Prolines and leucines offer a binder something greasy to rest against, but at this site on a TlpA family protein disulfide reductase they sit among arginines, an aspartate and glycine-containing loops. The chemical problem was to cover the nonpolar parts while accommodating the charges and backbone groups around them, using a 71-residue minibinder.

Target sequence: MRRLPWTCLALCAATAIASAQPRPVSRPPAGRAWDFSLPTLDGGRFVRLASLEGPVLVNFWSRDCPPCVTELPRLQRFADAHPAWTVLLVSTDAPAAATEFARRHDVRLPVLRPGGNVVALMRAAGNRGGALPFTVATRQARICEGQLGALSGADLRRIADACARAPGKPGAVAP

Starting binder: QDYENYVFISKKDLKEEIKEEVGKELSEEEFKKFLEFLKKDSKKYIYEDGEYYMIKKFENLKYIYLKMEKQ

A model of the two together, with the target as the first chain:
Amino acid sequence: MRRLPWTCLALCAATAIASAQPRPVSRPPAGRAWDFSLPTLDGGRFVRLASLEGPVLVNFWSRDCPPCVTELPRLQRFADAHPAWTVLLVSTDAPAAATEFARRHDVRLPVLRPGGNVVALMRAAGNRGGALPFTVATRQARICEGQLGALSGADLRRIADACARAPGKPGAVAP
Amino acid sequence: QDYENYVFISKKDLKEEIKEEVGKELSEEEFKKFLEFLKKDSKKYIYEDGEYYMIKKFENLKYIYLKMEKQ
Repeated sequence: MRRLPWTCLALCAATAIASAQPRPVSRPPAGRAWDFSLPTLDGGRFVRLASLEGPVLVNFWSRDCPPCVTELPRLQRFADAHPAWTVLLVSTDAPAAATEFARRHDVRLPVLRPGGNVVALMRAAGNRGGALPFTVATRQARICEGQLGALSGADLRRIADACARAPGKPGAVAP
Repeated sequence: QDYENYVFISKKDLKEEIKEEVGKELSEEEFKKFLEFLKKDSKKYIYEDGEYYMIKKFENLKYIYLKMEKQ
């Protein structure tokens, strides 16, 4: 009677009451390893996230997504102001549609194809439902920060600060 | 435009998100009723042609479903 396995009962009660699949997180889980290899929009080469030096901002978008389209100029200005960063746009559109949109809207950031399962890629970074826009910031293929939903200037400053300090900094705290 | 508080999601993916939060698949009629409760709640959302939705991010879908069931 000393080792009643009543953790079962307590676990069941707590689990049932908590009923808690956590709500989708608003930010990707910092410290998580996250990598991909995706083709460029023309299909001519692959970009491997882990092969990129410096911090990377990966933005998932669709041409049919109004908040995605509205934030593109802010992402361009961020890239222009932060030359140490690589900013990658991962389209969720068919390549021909993404190509026409990028040309028409003078999108100058690198655009990647979604690959075989872009929702699974977003899910691995904490976006279970594949909702857009979705941004993941990494260094050395580890998540340092990001956001589900459109990025404000304050959000971009927060992301830049988080990725400047996360990997390899003495005293940096894992999330 | 107040896009900073919203996310864009397909009908298919929204149904999957609701299914995961609620623990059951909603019928088309239940889904329509659920959307009406989202609209009536003090939180805002926008419809786009029934195939895609803009919903307020961080919405507690389970809470909204339970409110719907109380009606």

None of these binders was made or tested, and all structures and binding effects are computed. The starting design, which had no reliably predicted binding mode, served as the first baseline.

## Variant 1: E21→Q

E21→Q, in the binder's first helix, left predicted binding about the same. Glutamine keeps glutamate's shape without its charge, but neither version docked convincingly, so there were no contacts to compare. The baseline stayed.

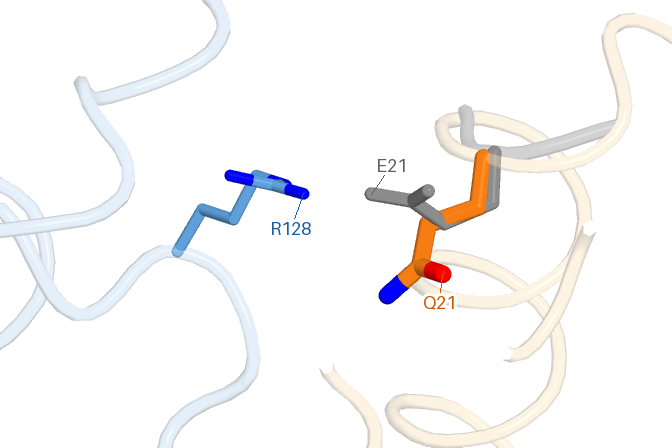
E21→Q near target R128, with the old binder overlaid on the new pose; old side chains are gray, new ones orange and target residues blue. Dashes in these pictures mark polar contacts in a single prediction; only those that persist from model to model count as bonds in the text.

## Variant 2: Y3→H/V7→M

Computed binding went down with Y3→H/V7→M, and the pair was dropped. It put a smaller, more polar ring in the binder's opening loop and a longer side chain in its first strand. Without a dependable pose, neither mutation could be singled out.

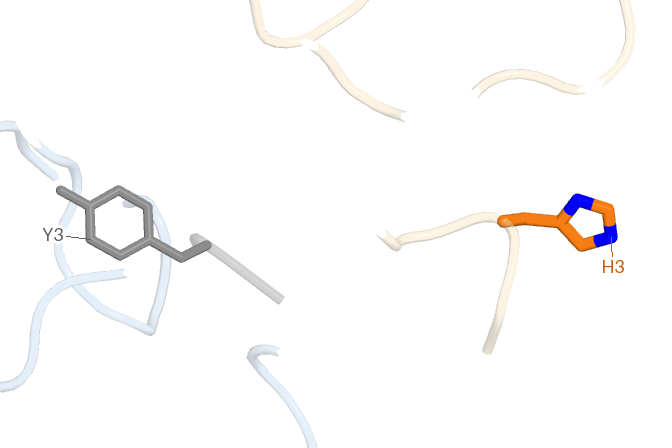
Y3→H, with the old binder overlaid on the new pose and no target residue close enough to draw.

## Variant 3: E4→Y

E4→Y was predicted to weaken binding and was set aside. An aromatic ring replaced an acid in the opening loop, but the binder's placement remained too uncertain to explain the result.

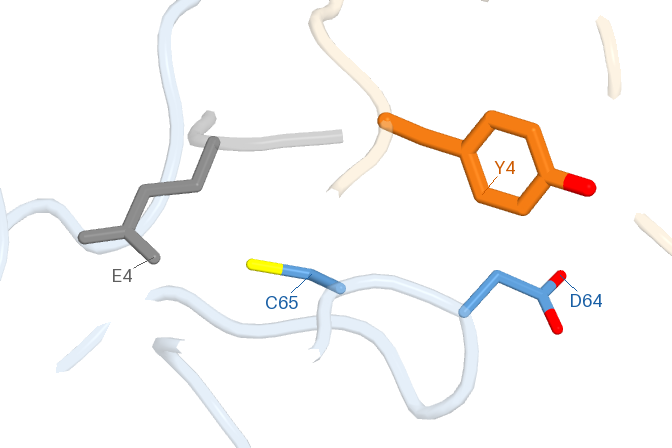
E4→Y near target D64 and C65, with the old binder overlaid on the new pose.

## Variant 4: K57→P

K57→P brought a predicted loss, leaving the baseline unchanged. Proline restricts a loop and removes both lysine's charge and its backbone NH. With neither design clearly docked, any of these could have mattered.

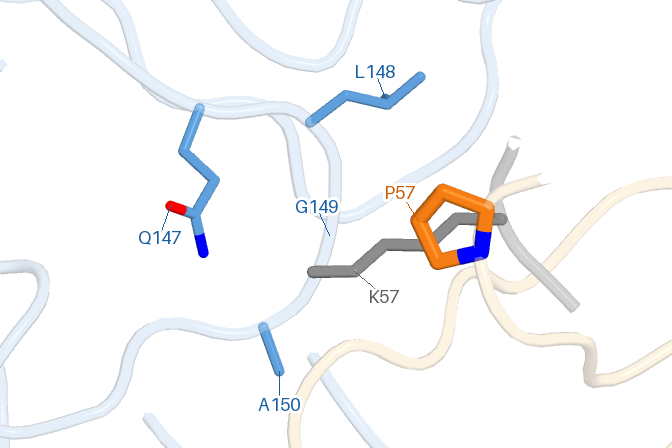
K57→P near target Q147, L148, G149 and A150.

## Variant 5: D13→N

With D13→N, predicted affinity increased, and a well-defined pose emerged. In the binder's first helix, N13 lay against target G129 and hydrogen-bonded to its backbone. Asparagine's amide can donate a hydrogen bond where a charged aspartate cannot, which may explain the preference. This became the baseline.

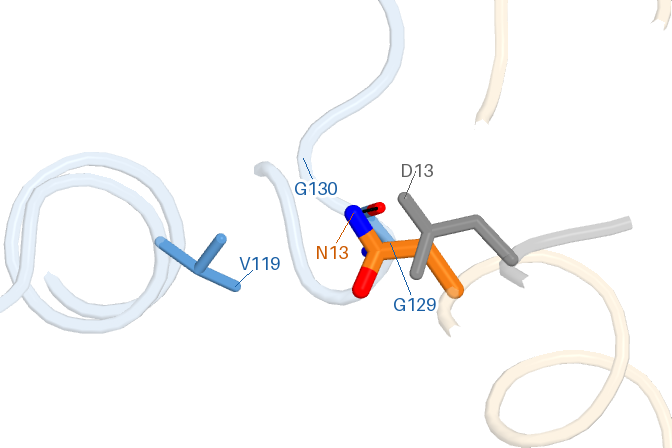
D13→N near target V119, G129 and G130.

## Variant 6: V7→D

V7→D sent computed binding sharply down and was discarded. In the baseline, V7 on the first strand nestled against target A131 and L148; with aspartate, the pose became unreliable. Burying a charge against these nonpolar side chains was probably too costly.

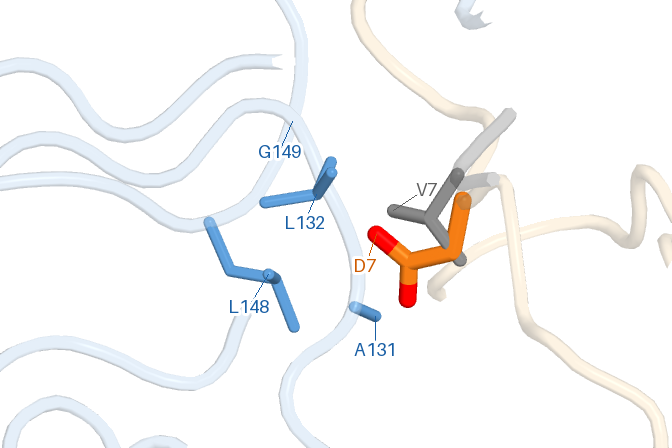
V7→D overlaid on the earlier pose, near target A131, L132, L148 and G149.

## Variant 7: F8→P

F8→P produced a large predicted loss and was not kept. Binder F8 had rested against target D64, C65, P66 and L132, and made a backbone-to-backbone hydrogen bond with L132. Proline lacks both the broad ring and the backbone NH, so it likely compromised packing and strand pairing together. No clear pose survived.

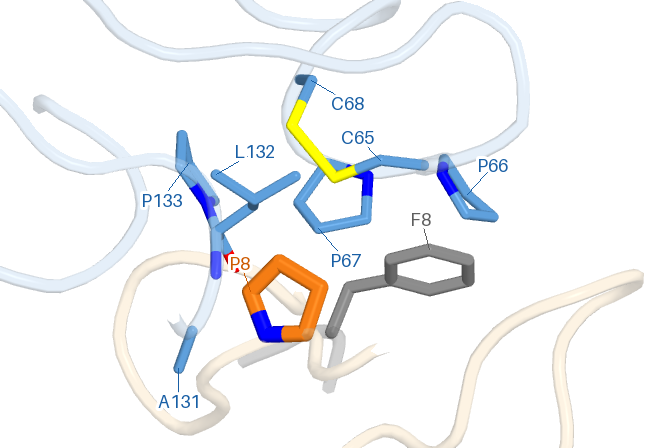
F8→P overlaid on the earlier pose, near target C65, P66, P67 and L132.

## Variant 8: I9→L/N13→H

Predicted affinity decreased with I9→L/N13→H, so the baseline held. Binder I9 had touched target G129 and A131, while N13 bonded to the G129 backbone. The variant could not be placed reliably. Leucine's different branching or histidine's bulk might have spoiled the fit, but the two effects were inseparable.

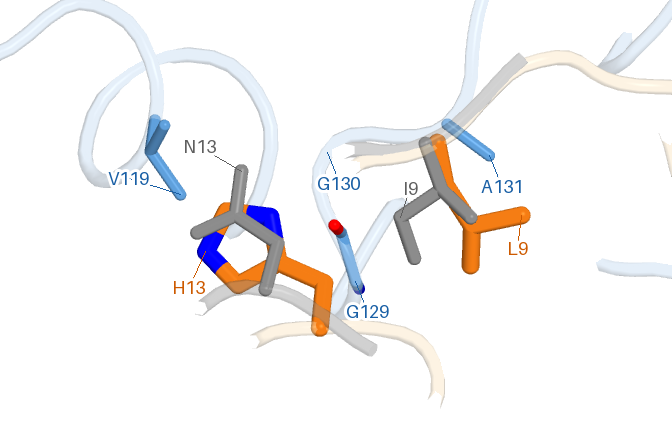
I9→L/N13→H near target V119, G129, G130 and A131.

## Variant 9: Y3→D/E21→K

Y3→D/E21→K was predicted to weaken binding greatly and was rejected. Binder Y3 had covered target P66 and P67, and E21 had formed salt bridges with target R23 and R128. Removing a ring from the prolines and pointing a positive charge at the arginines could each have helped undo the pose.

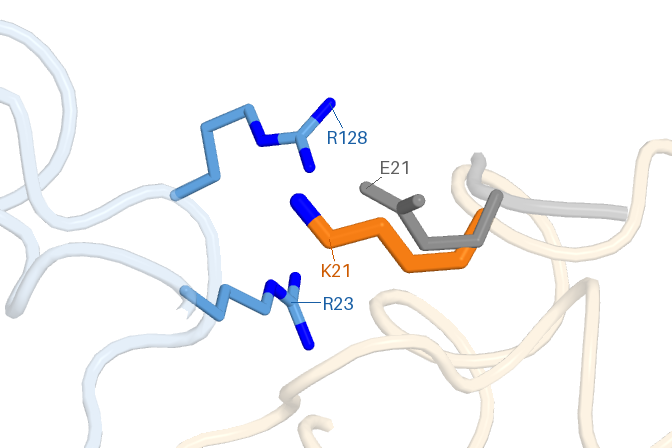
E21→K overlaid on the earlier pose, near target R23 and R128.

## Variant 10: F58→N

F58→N gave a predicted gain and was carried forward. This binder loop position traded contact with target P24 for V25. Elsewhere, binder Y45 gained contact with target P66, and binder Y47 settled against target D64, hydrogen-bonding to its backbone. The benefit may therefore have been indirect.

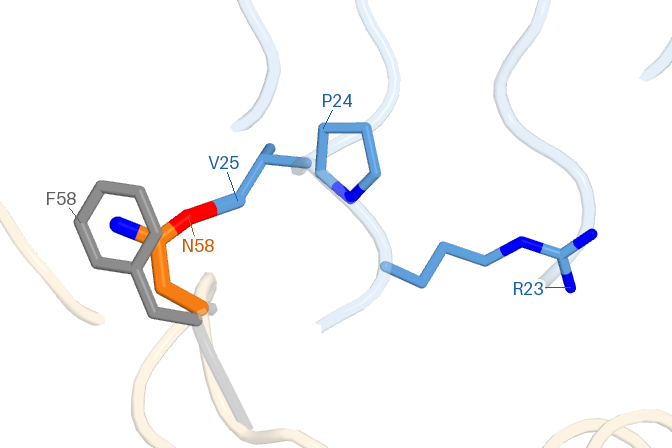
F58→N near target R23, P24 and V25.

## Variant 11: Y52→F

Computed binding rose with Y52→F, which joined the baseline. The mutation removed a hydroxyl from the binder's third strand. Neither ring touched the target consistently, so the contacts did not explain the improvement.

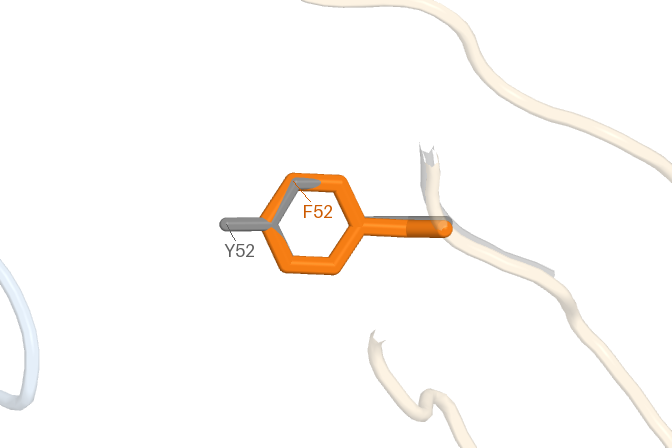
Y52→F, with no target residue close enough to draw.

## Variant 12: E17→L/D49→V

E17→L/D49→V was predicted to strengthen binding, and both mutations were kept. In the first helix, L17 still lay against target R128 and G129, but gave up glutamate's salt bridge to R128 and hydrogen bond to the G129 backbone. On the second strand, D49 had sat near target D64; valine made no lasting contact but plausibly relieved that repulsion.

The pose also shifted. Binder F52 reached target S62 and D64, and binder F8 exchanged D64 for P67. Binder I9 lost contact with target A131, and N13 lost its hydrogen bond to G129. Neither mutation could be credited alone.

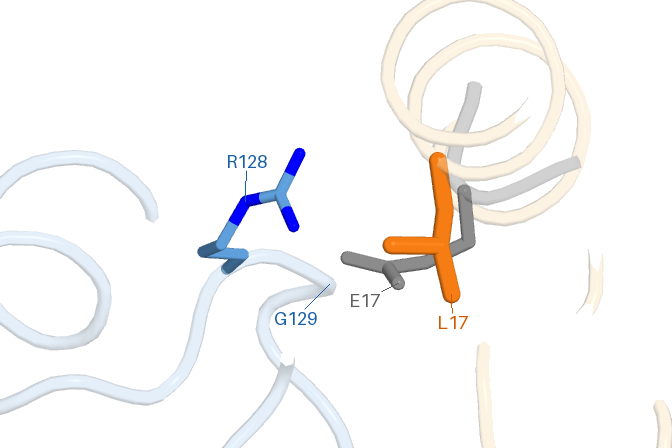
E17→L near target R128 and G129.

## Variant 13: L66→K

L66→K made little difference to predicted affinity and was not adopted. The pose moved, but this position in the binder's third helix had no persistent target contact with either side chain.

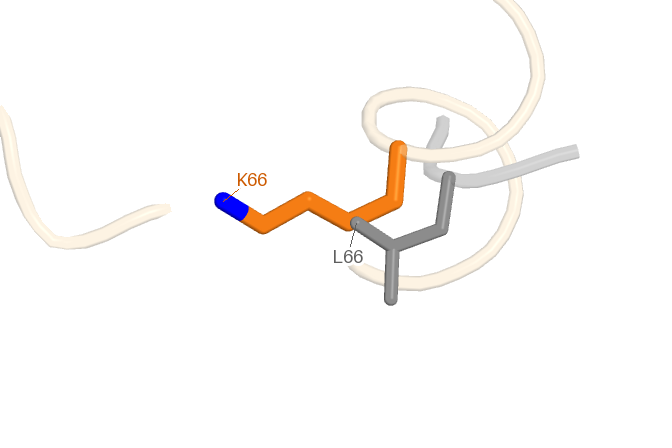
L66→K, with no target residue close enough to draw.

## Variant 14: E4→K/E59→V

Predicted affinity increased with E4→K/E59→V, making it the baseline. Neither loop glutamate had held a stable contact. In the shifted pose, K4 still had none and V59 only grazed target R23, leaving the gain largely unexplained.

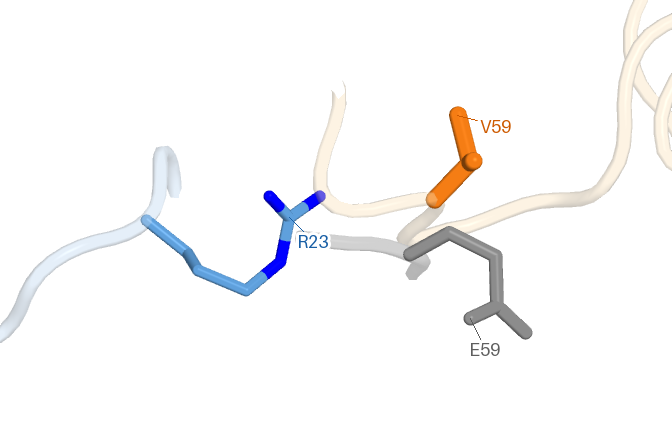
E59→V near target R23.

## Variant 15: V7→N

V7→N caused a steep fall in computed binding and was discarded. Valine's contacts with target A131 and L148 gave way to an uncertain pose. Because neutral asparagine fared poorly, as aspartate had, the trouble was probably polarity or the loss of valine's strand-friendly branching, beyond charge alone.

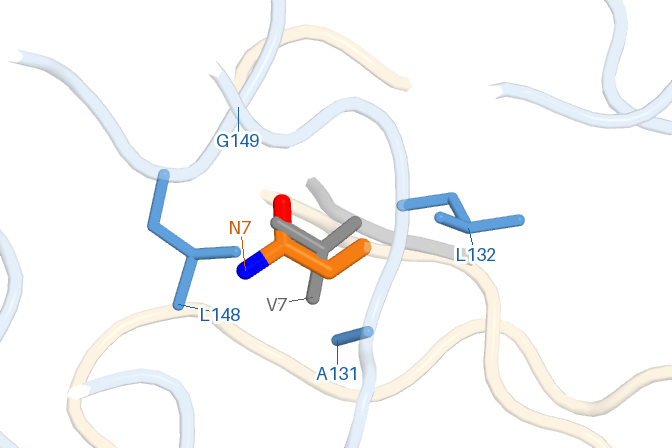
V7→N overlaid on the earlier pose, near target A131, L132, L148 and G149.

## The resulting design

Variant 14 was the best overall, with a confidently modelled interface and far stronger predicted binding than the start. It carried E4→K/D13→N/E17→L/D49→V/Y52→F/F58→N/E59→V.

Final binder: QDYKNYVFISKKNLKELIKEEVGKELSEEEFKKFLEFLKKDSKKYIYEVGEFYMIKKNVNLKYIYLKMEKQ

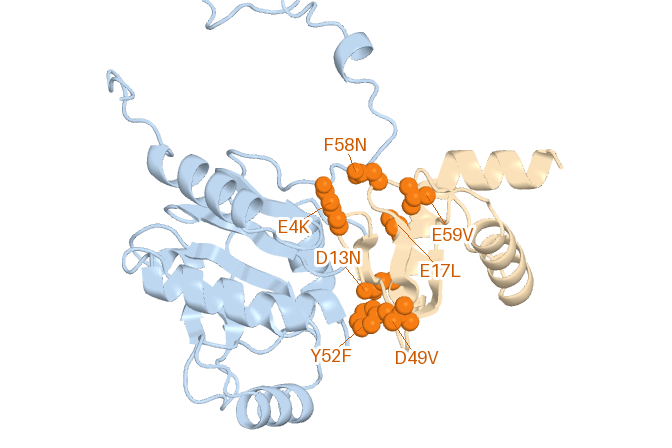
The final complex, with the target pale blue, the binder pale orange and side chains that differ from the start as orange spheres.

## What this target wants

The predictions favored a nonpolar first strand: binder V7 against target A131 and L148, I9 against G129, and an aromatic F8 against C65, P66 and P67, its backbone bonded to L132. Further binder rings flanked it, with Y3 on target P66 and P67, and F52 on S62, D64 and L132.

Along the first helix, the favored design had a neutral amide at position 13, leucine at 17 against target R128 and G129, and acids facing the arginines: binder E20 paired with R123 and R128, and E21 with R128. Among the loop residues, binder K57 hydrogen-bonded to the target's L148 backbone and N60 rested on R23.

The predictions argued most clearly against polar residues at binder position 7 and proline at 8. Evidence from paired mutations also suggested avoiding an acid at 3, a positive charge at 21, and an acid at 49 facing target D64.